# A minibinder interface with a GINS subunit domain-containing protein

The target was a GINS subunit domain-containing protein from Nitrososphaerota, possibly a single domain of it.

Target sequence: MTFGKENSISSLMNELQVESELSLVKVIALDDIEETEIGGFKIEYKEAESKFDVPRWVAYILVDKNLVKLADIGIELDVINSIANEKMLGVHKLSELKPDIYKKINFLLKNLRSKLDNDREKSFEYEKISTSVYDLINIRISKIISLASLPFPPDDIQKLITPEEYLLYDIVRLNIQDWRKSMIGEEQ

Starting binder sequence: MSSSKNKKKKLNSSPELDKLYKELKKVKEEAQKIKKSIKDEESKKEYKEKQQELYDIMQKIIKVLKAQ

Modelled complex:
């Protein structure tokens, strides 16, 4: 088995991350934005409150500079509701997460981390959200591992788990299958 | 240098950013060309390597812009 660094979750997650960074997200101008260019992406003049699309990596820079905000707000509420739903369903059922929830969480946490040196109250907000995210992840990991032990994927696995979770599911599932084959003496 | 407004300019342009923007554009165009001609495992690997290169350039640009 050649599960070295090249086949690790972190290596495979980089591909998913690049696709995420290049995807368009909708932002809202906080004030008038003069014509500018970031990484070859031209942004024409935008008046305050205008909605427009930019690549996610560009959005991060614009949010960091306080030029825009994400149009889709409520990330914290989405996380809180997801945790509650997961706990209500018990250990055998998955709630439906919004497919982009982890992308939104990553964006939010990166933005908060970049501002910790400037505002100690942001440190409290970061810790509160980070704790909630760890709670969600831990609940989902347990359920994903249970699902990965099944002999075949459910037909609608993509509806049950996010793209990031599917990567974990698939790696765990394949390793469990290889281990089972090794225990019964099949050549792998 | 006034920081209140930047009319019709790149966000805090510099020679370093200009180089990175050129490199980003080149790698982005190469990646798109490879993506359209993916046929086998070798071309898929080439695409993945270009995507990683693209990501690395984006991270450098972010770092420079945040330092300003």
């Amino acid at each position: 088995m050649t599960f070295g660094k090249e086949n690790s979750i972190s290596s495979l997650m980089n591909e998913l991350q690049v696709e995420s960074e290049l995807s368009l997200v909708k932002v809202i101008a906080l004030d008038d934005i003069e014509e500018t260019e970031i990484g070859g992406f031209k942004i024409e003049y935008k008046e305050a409150e205008s909605k427009f699309d930019v690549p996610r990596w560009v959005a991060y820079i614009l949010v960091d500079k306080n030029l825009v905000k994400l149009a889709d707000i409520g990330i914290e509420l989405d996380v809180i509701n997801s945790i509650a739903n997961e706990k209500m369903l018990g250990v055998h059922k998955l709630s439906e997460l919004k497919p982009d929830i982890y992308k939104k969480i990553n964006f939010l946490l990166k933005n908060l981390r970049s501002k910790l040196d400037n505002d100690r109250e942001k440190s409290f907000e970061y810790e509160k959200i980070s704790t909630s995210v760890y709670d969600l992840i831990n609940i989902r990991i347990s359920k994903i591992i249970s699902l990965a032990s099944l002999p075949f994927p459910p037909d609608d696995i993509q509806k049950l788990i996010t793209p990031e979770e599917y990567l974990l599911y698939d790696i765990v599932r394949l390793n469990i299958q290889d281990w089972r084959k090794s225990m019964i003496g099949e050549e792998q | 240098m006034s920081s209140s407004k930047n009319k019709k300019k790149k966000l805090n342009s510099s020679p370093e950013l200009d180089k990175l923007y050129k490199e980003l554009k080149k790698v982005k165009e190469e990646a798109q060309k490879i993506k359209k001609s993916i046929k086998d495992e070798e071309s898929k690997k080439e695409y993945k390597e270009k995507q990683q290169e693209l990501y690395d350039i984006m991270q450098k640009i972010i770092k420079v812009l945040k330092a300003q």

All structures and changes in binding were computed, not measured.

## The binder's second and third helices

Q51F was evaluated against the starting design, the first template, and the predicted effect was strongly unfavorable. Binder Q51, in helix 3, had rested against target V18. The mutant could not be placed reliably, perhaps because the ring was too bulky.

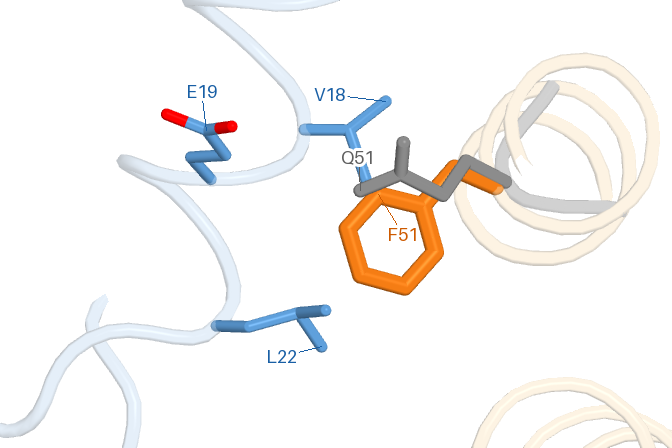
Q51F laid onto the template's pose near target V18, E19 and L22, with the old side chain gray, the new one orange and target residues blue. Throughout, dashed lines are the polar contacts of just the one model drawn; the discussion ignores those that don't recur across predictions.

Together, L24S, K48Y and L65P were predicted to make binding much weaker. Binder L24 had contacted target G39 and W57, binder K48 target E15, and binder L65 target I61 and K65. No dependable pose emerged. Serine removes hydrophobic surface and proline disrupts helices, but no mutation could be blamed individually.

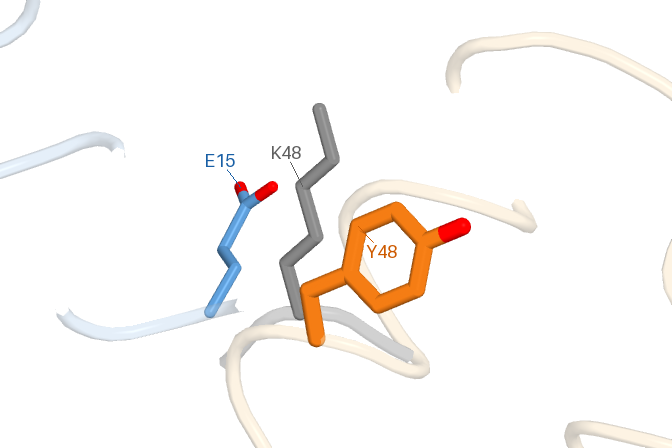
K48Y laid onto the template's pose beside target E15.

The Q51R form gripped the target less tightly in the model. Arginine kept the contact with target V18 and reached target E19, but the nearby opposite charge evidently did not compensate for the change.

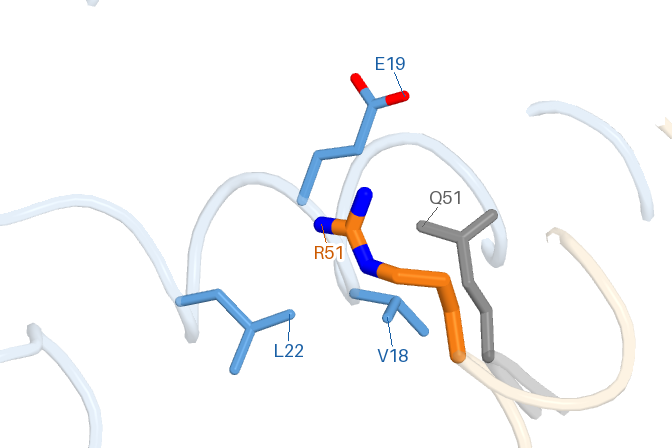
Q51R with target V18, E19 and L22.

## The first helix and the target's acidic residues

Modelled in complex, the K7T mutant appeared to be a stronger binder, and it became the template. In binder helix 1, lysine had only grazed target E34, whereas threonine settled against it. A compact side chain may have fitted better than a long, flexible one.

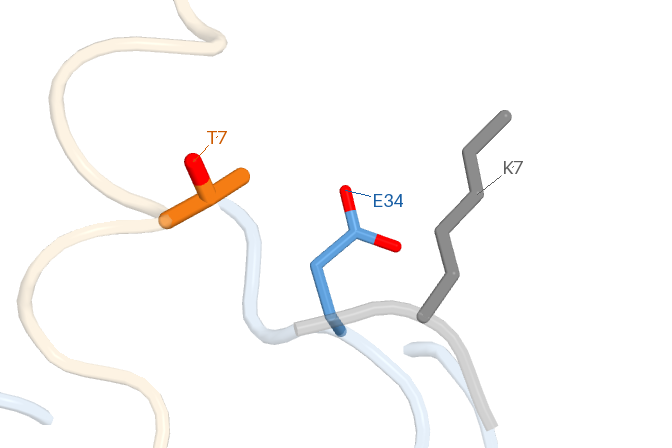
K7T beside target E34, with the old binder laid onto the new pose.

For K48R, the computed effect was favorable, and the mutation was carried forward. In this template, binder K48 only brushed target L12. Arginine lay against L12 and hydrogen-bonded to target N7, suggesting that its reach and additional donors helped.

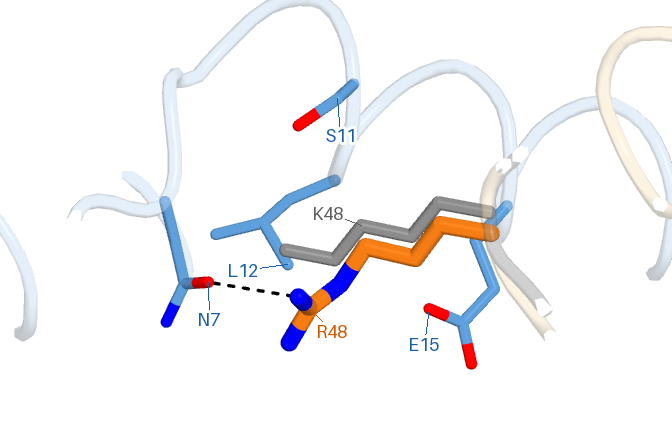
K48R with target N7, S11, L12 and E15.

Q51E was predicted to make binding weaker. Glutamate still touched target V18 but brought a negative charge close to target E15, which probably repelled it. Binder Y47 lost contact with E15, and binder R48 shifted from target L12 to E15.

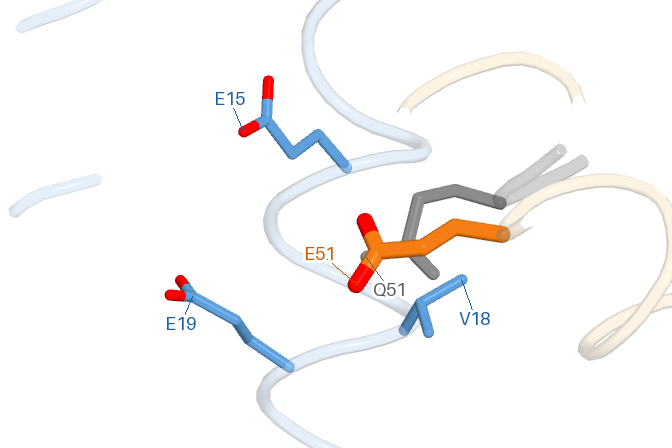
Q51E with target E15, V18 and E19.

The Q51A form was computed to hold the target about as tightly, and the template was unchanged. Alanine retained the contact with target V18, while binder K10 and L11 gained contacts elsewhere. The glutamine amide thus seemed dispensable, with the position tolerating smallness better than bulk or charge.

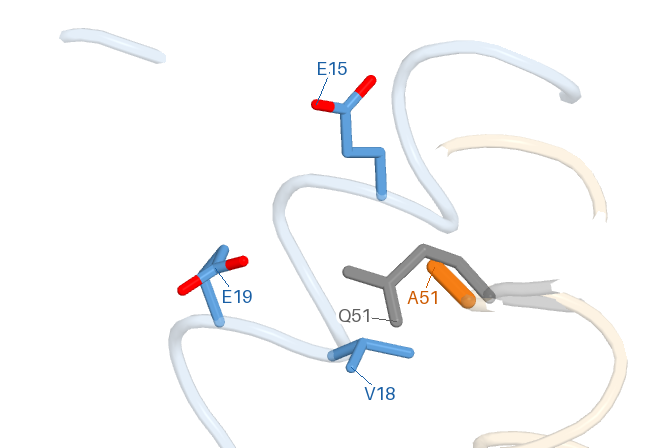
Q51A with target E15, V18 and E19.

In its modelled complex, K44R seemed a weaker binder. Binder K44, in helix 3, had no lasting partner. Arginine formed a salt bridge with target E15, and binder Y47 hydrogen-bonded to target E19, but binder M58 lost target E21. The new polar contacts may have come at the expense of the central fit.

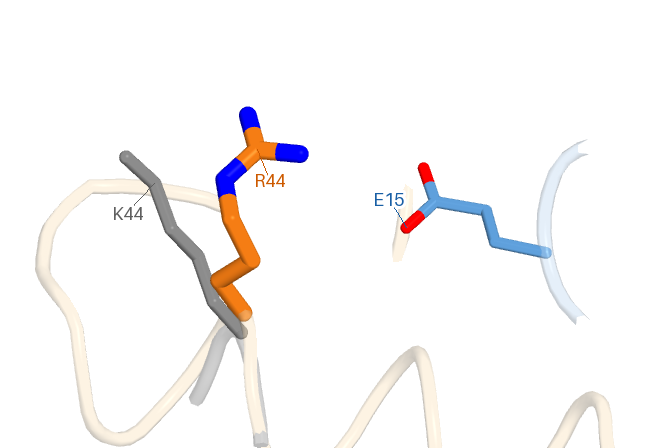
K44R beside target E15.

## The end of the third helix and its neighbors

The predicted effect of L65S was strongly unfavorable. Like leucine, serine touched target I61 and made a backbone hydrogen bond to target K65, but it offered far less nonpolar surface, the likely cause. Binder K66 also lost its hydrogen bond to target Y60, and new contacts from binder Q52 and Y55 did not compensate.

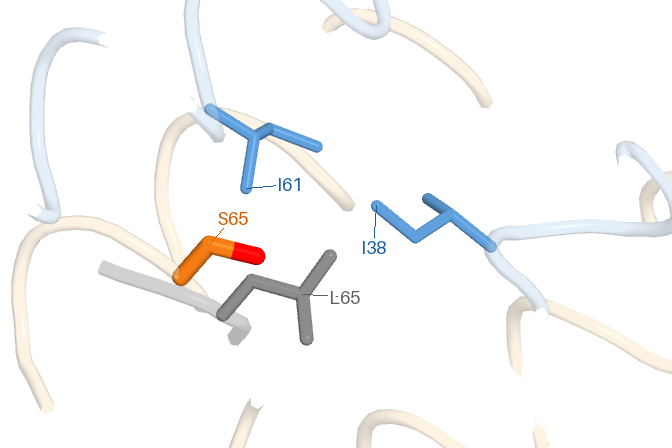
L65S with target I38 and I61.

According to the prediction, I61A would make binding much weaker. Binder I61, in helix 3, had leaned on target W57, and the mutant had no trustworthy pose. Alanine was probably too short to cover the indole ring.

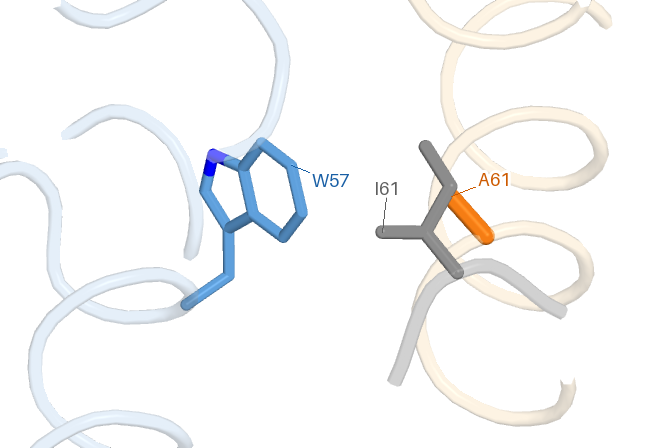
I61A beside target W57.

The form combining Y21H, K28I and I62L had a far looser predicted grip. In helix 2, binder Y21 had contacted target I38 and G39, and binder K28 had skimmed target L22. Binder I62 had met target W57, Y60 and I61. Without a reliable pose, the effects could not be separated.

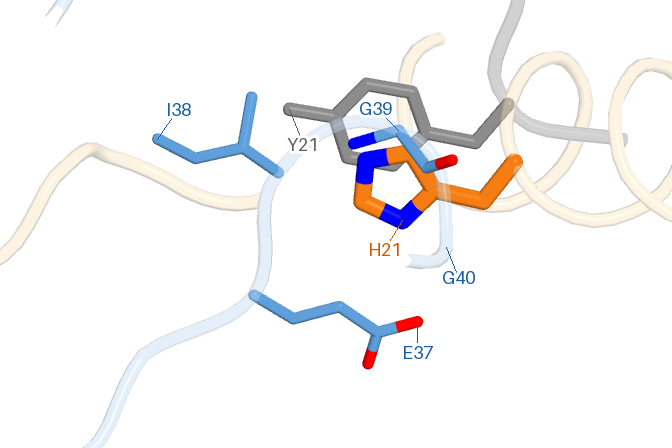
Y21H with target E37, I38, G39 and G40.

Modelled with K10R, Y21H and L65Y, the binder appeared stronger, and all three mutations entered the template. Binder K10 had lacked a steady partner, whereas R10 hydrogen-bonded to the backbone of target K65 and N66 and lay against target K65 and L67. Binder H21 kept target G39 but gave up target I38. Binder Y65 now reached I38 while preserving leucine's contacts with target I61 and K65. Polar anchoring and wider hydrophobic cover plausibly helped, although no mutation was isolated. Y21H, shared with the previous mutant, was evidently tolerable in this setting.

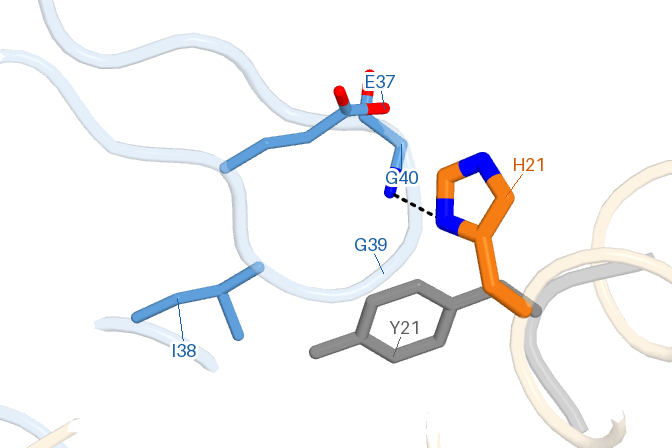
Y21H, from the mutant also carrying K10R and L65Y, with target E37, I38, G39 and G40.

## The rim and center of the interface

S2N was evaluated as neutral for predicted binding and was not retained. Neither residue, in the binder's N-terminal loop, made lasting contact with the target.

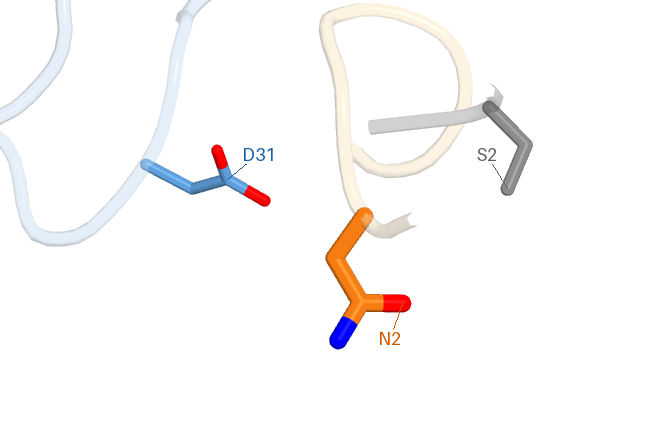
S2N near target D31, with the old binder laid onto the new pose.

K66V was predicted to leave binding about the same, so the template stood. At the end of binder helix 3, valine kept the contact with target D64 but could not hydrogen-bond to target Y60. Binder T7 and R10 also lost interactions, while binder M58 gained target V18. The lysine's hydrogen bond therefore seemed nonessential.

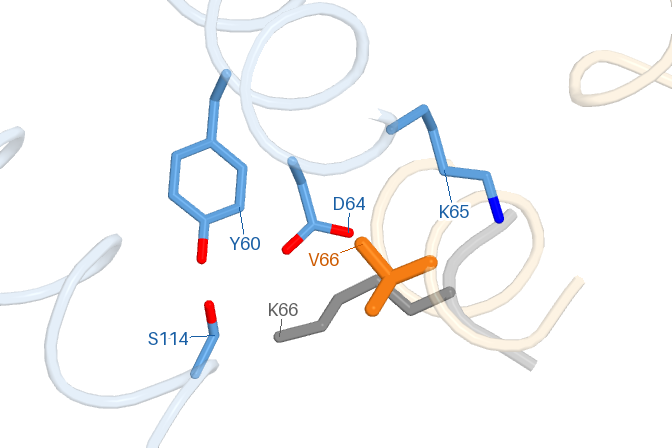
K66V with target Y60, D64, K65 and S114.

The L11W form held the target less tightly in the model. In the loop after binder helix 1, tryptophan kept leucine's contacts with target I38 and L67 and added target K65. However, binder T7 lost target E34, and binder R10 lost a backbone hydrogen bond to K65. Crowding by the ring was possible, but the same losses had accompanied the neutral K66V, so they did not fully explain the result.

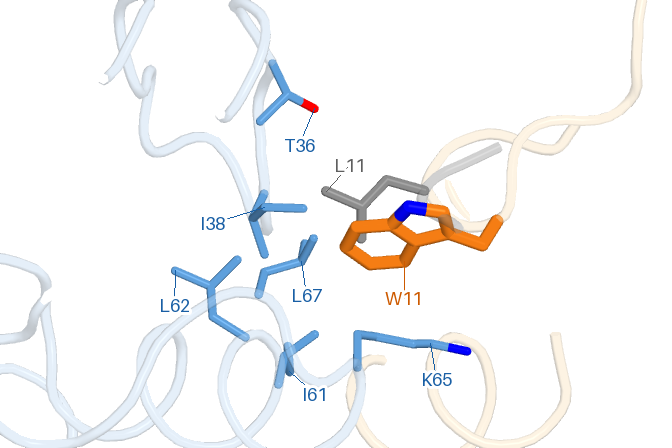
L11W with target T36, I38, I61, L62, K65 and L67.

Modelled with the target, I61P seemed a much weaker binder and could not be positioned with confidence. As with alanine, the isoleucine's cover of target W57 was probably lost, and proline may also have distorted helix 3.

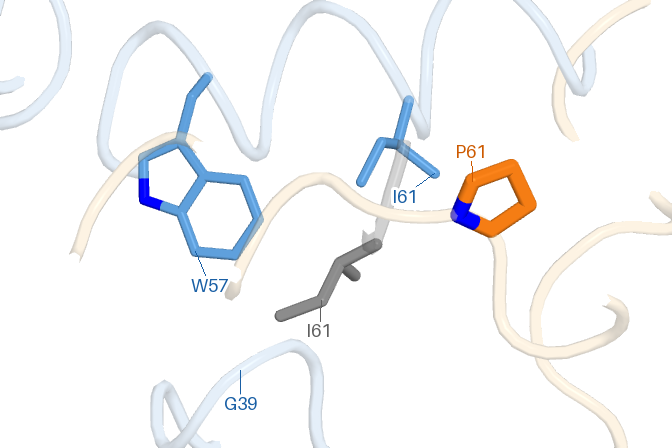
I61P laid onto the template's pose near target G39, W57 and I61.

The computed effect of Q51A, Q52K and M58I together was neutral, and none was retained. In helix 3, binder A51 still touched target V18, and binder K52 touched target N14 without glutamine's hydrogen bond. Binder I58 kept target W57 but lost methionine's contacts with target E21 and L22. Gains elsewhere, including a hydrogen bond from binder Q59 to target E21, may have offset these losses.

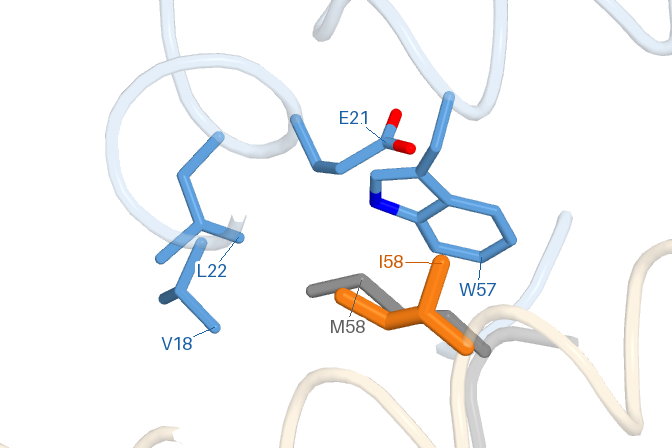
M58I with target V18, E21, L22 and W57.

## The interface as a whole

The best design carried K7T, K10R, Y21H, K48R and L65Y. It was predicted to bind far better than the starting design, with a confidently modelled interface.

Final binder sequence: MSSSKNTKKRLNSSPELDKLHKELKKVKEEAQKIKKSIKDEESKKEYREKQQELYDIMQKIIKVYKAQ

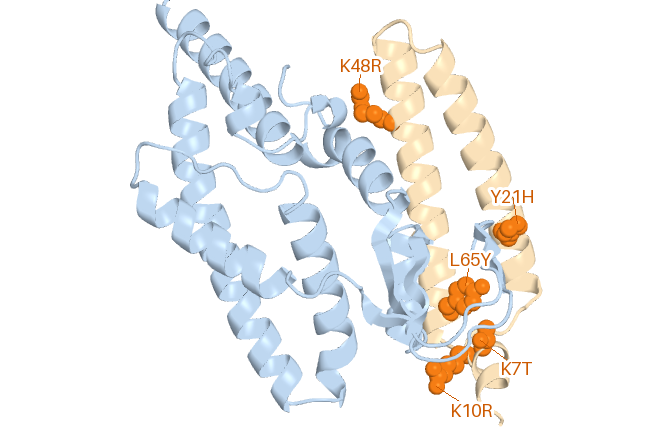
The final complex, with the target pale blue, the binder pale orange and side chains differing from the start as orange spheres.

The predictions favored a hydrophobic center, with binder L24, M58, I61 and I62 around target W57 and binder Y65 across target I38 and I61. The clearest requirements were substantial, largely nonpolar side chains at binder positions 61 and 65. Positions 24 and 62 were changed only in combinations, so their needs remained less certain.

At the rim, the predictions favored compact threonine at binder position 7 against target E34, leucine over tryptophan at 11, and arginine at 48 against target L12. Arginine at binder position 10, bonding to the target backbone, was supported only in combination. Binder position 51, beside target V18, suited uncharged glutamine or alanine, while positions 2 and 66 tolerated the substitutions tried.

The changes to avoid, on these predictions, were shrinking binder residues 61 or 65, putting proline in helix 3, and placing an aromatic ring or a charge at binder position 51. An added contact, even the salt bridge from binder position 44, did not by itself improve predicted binding.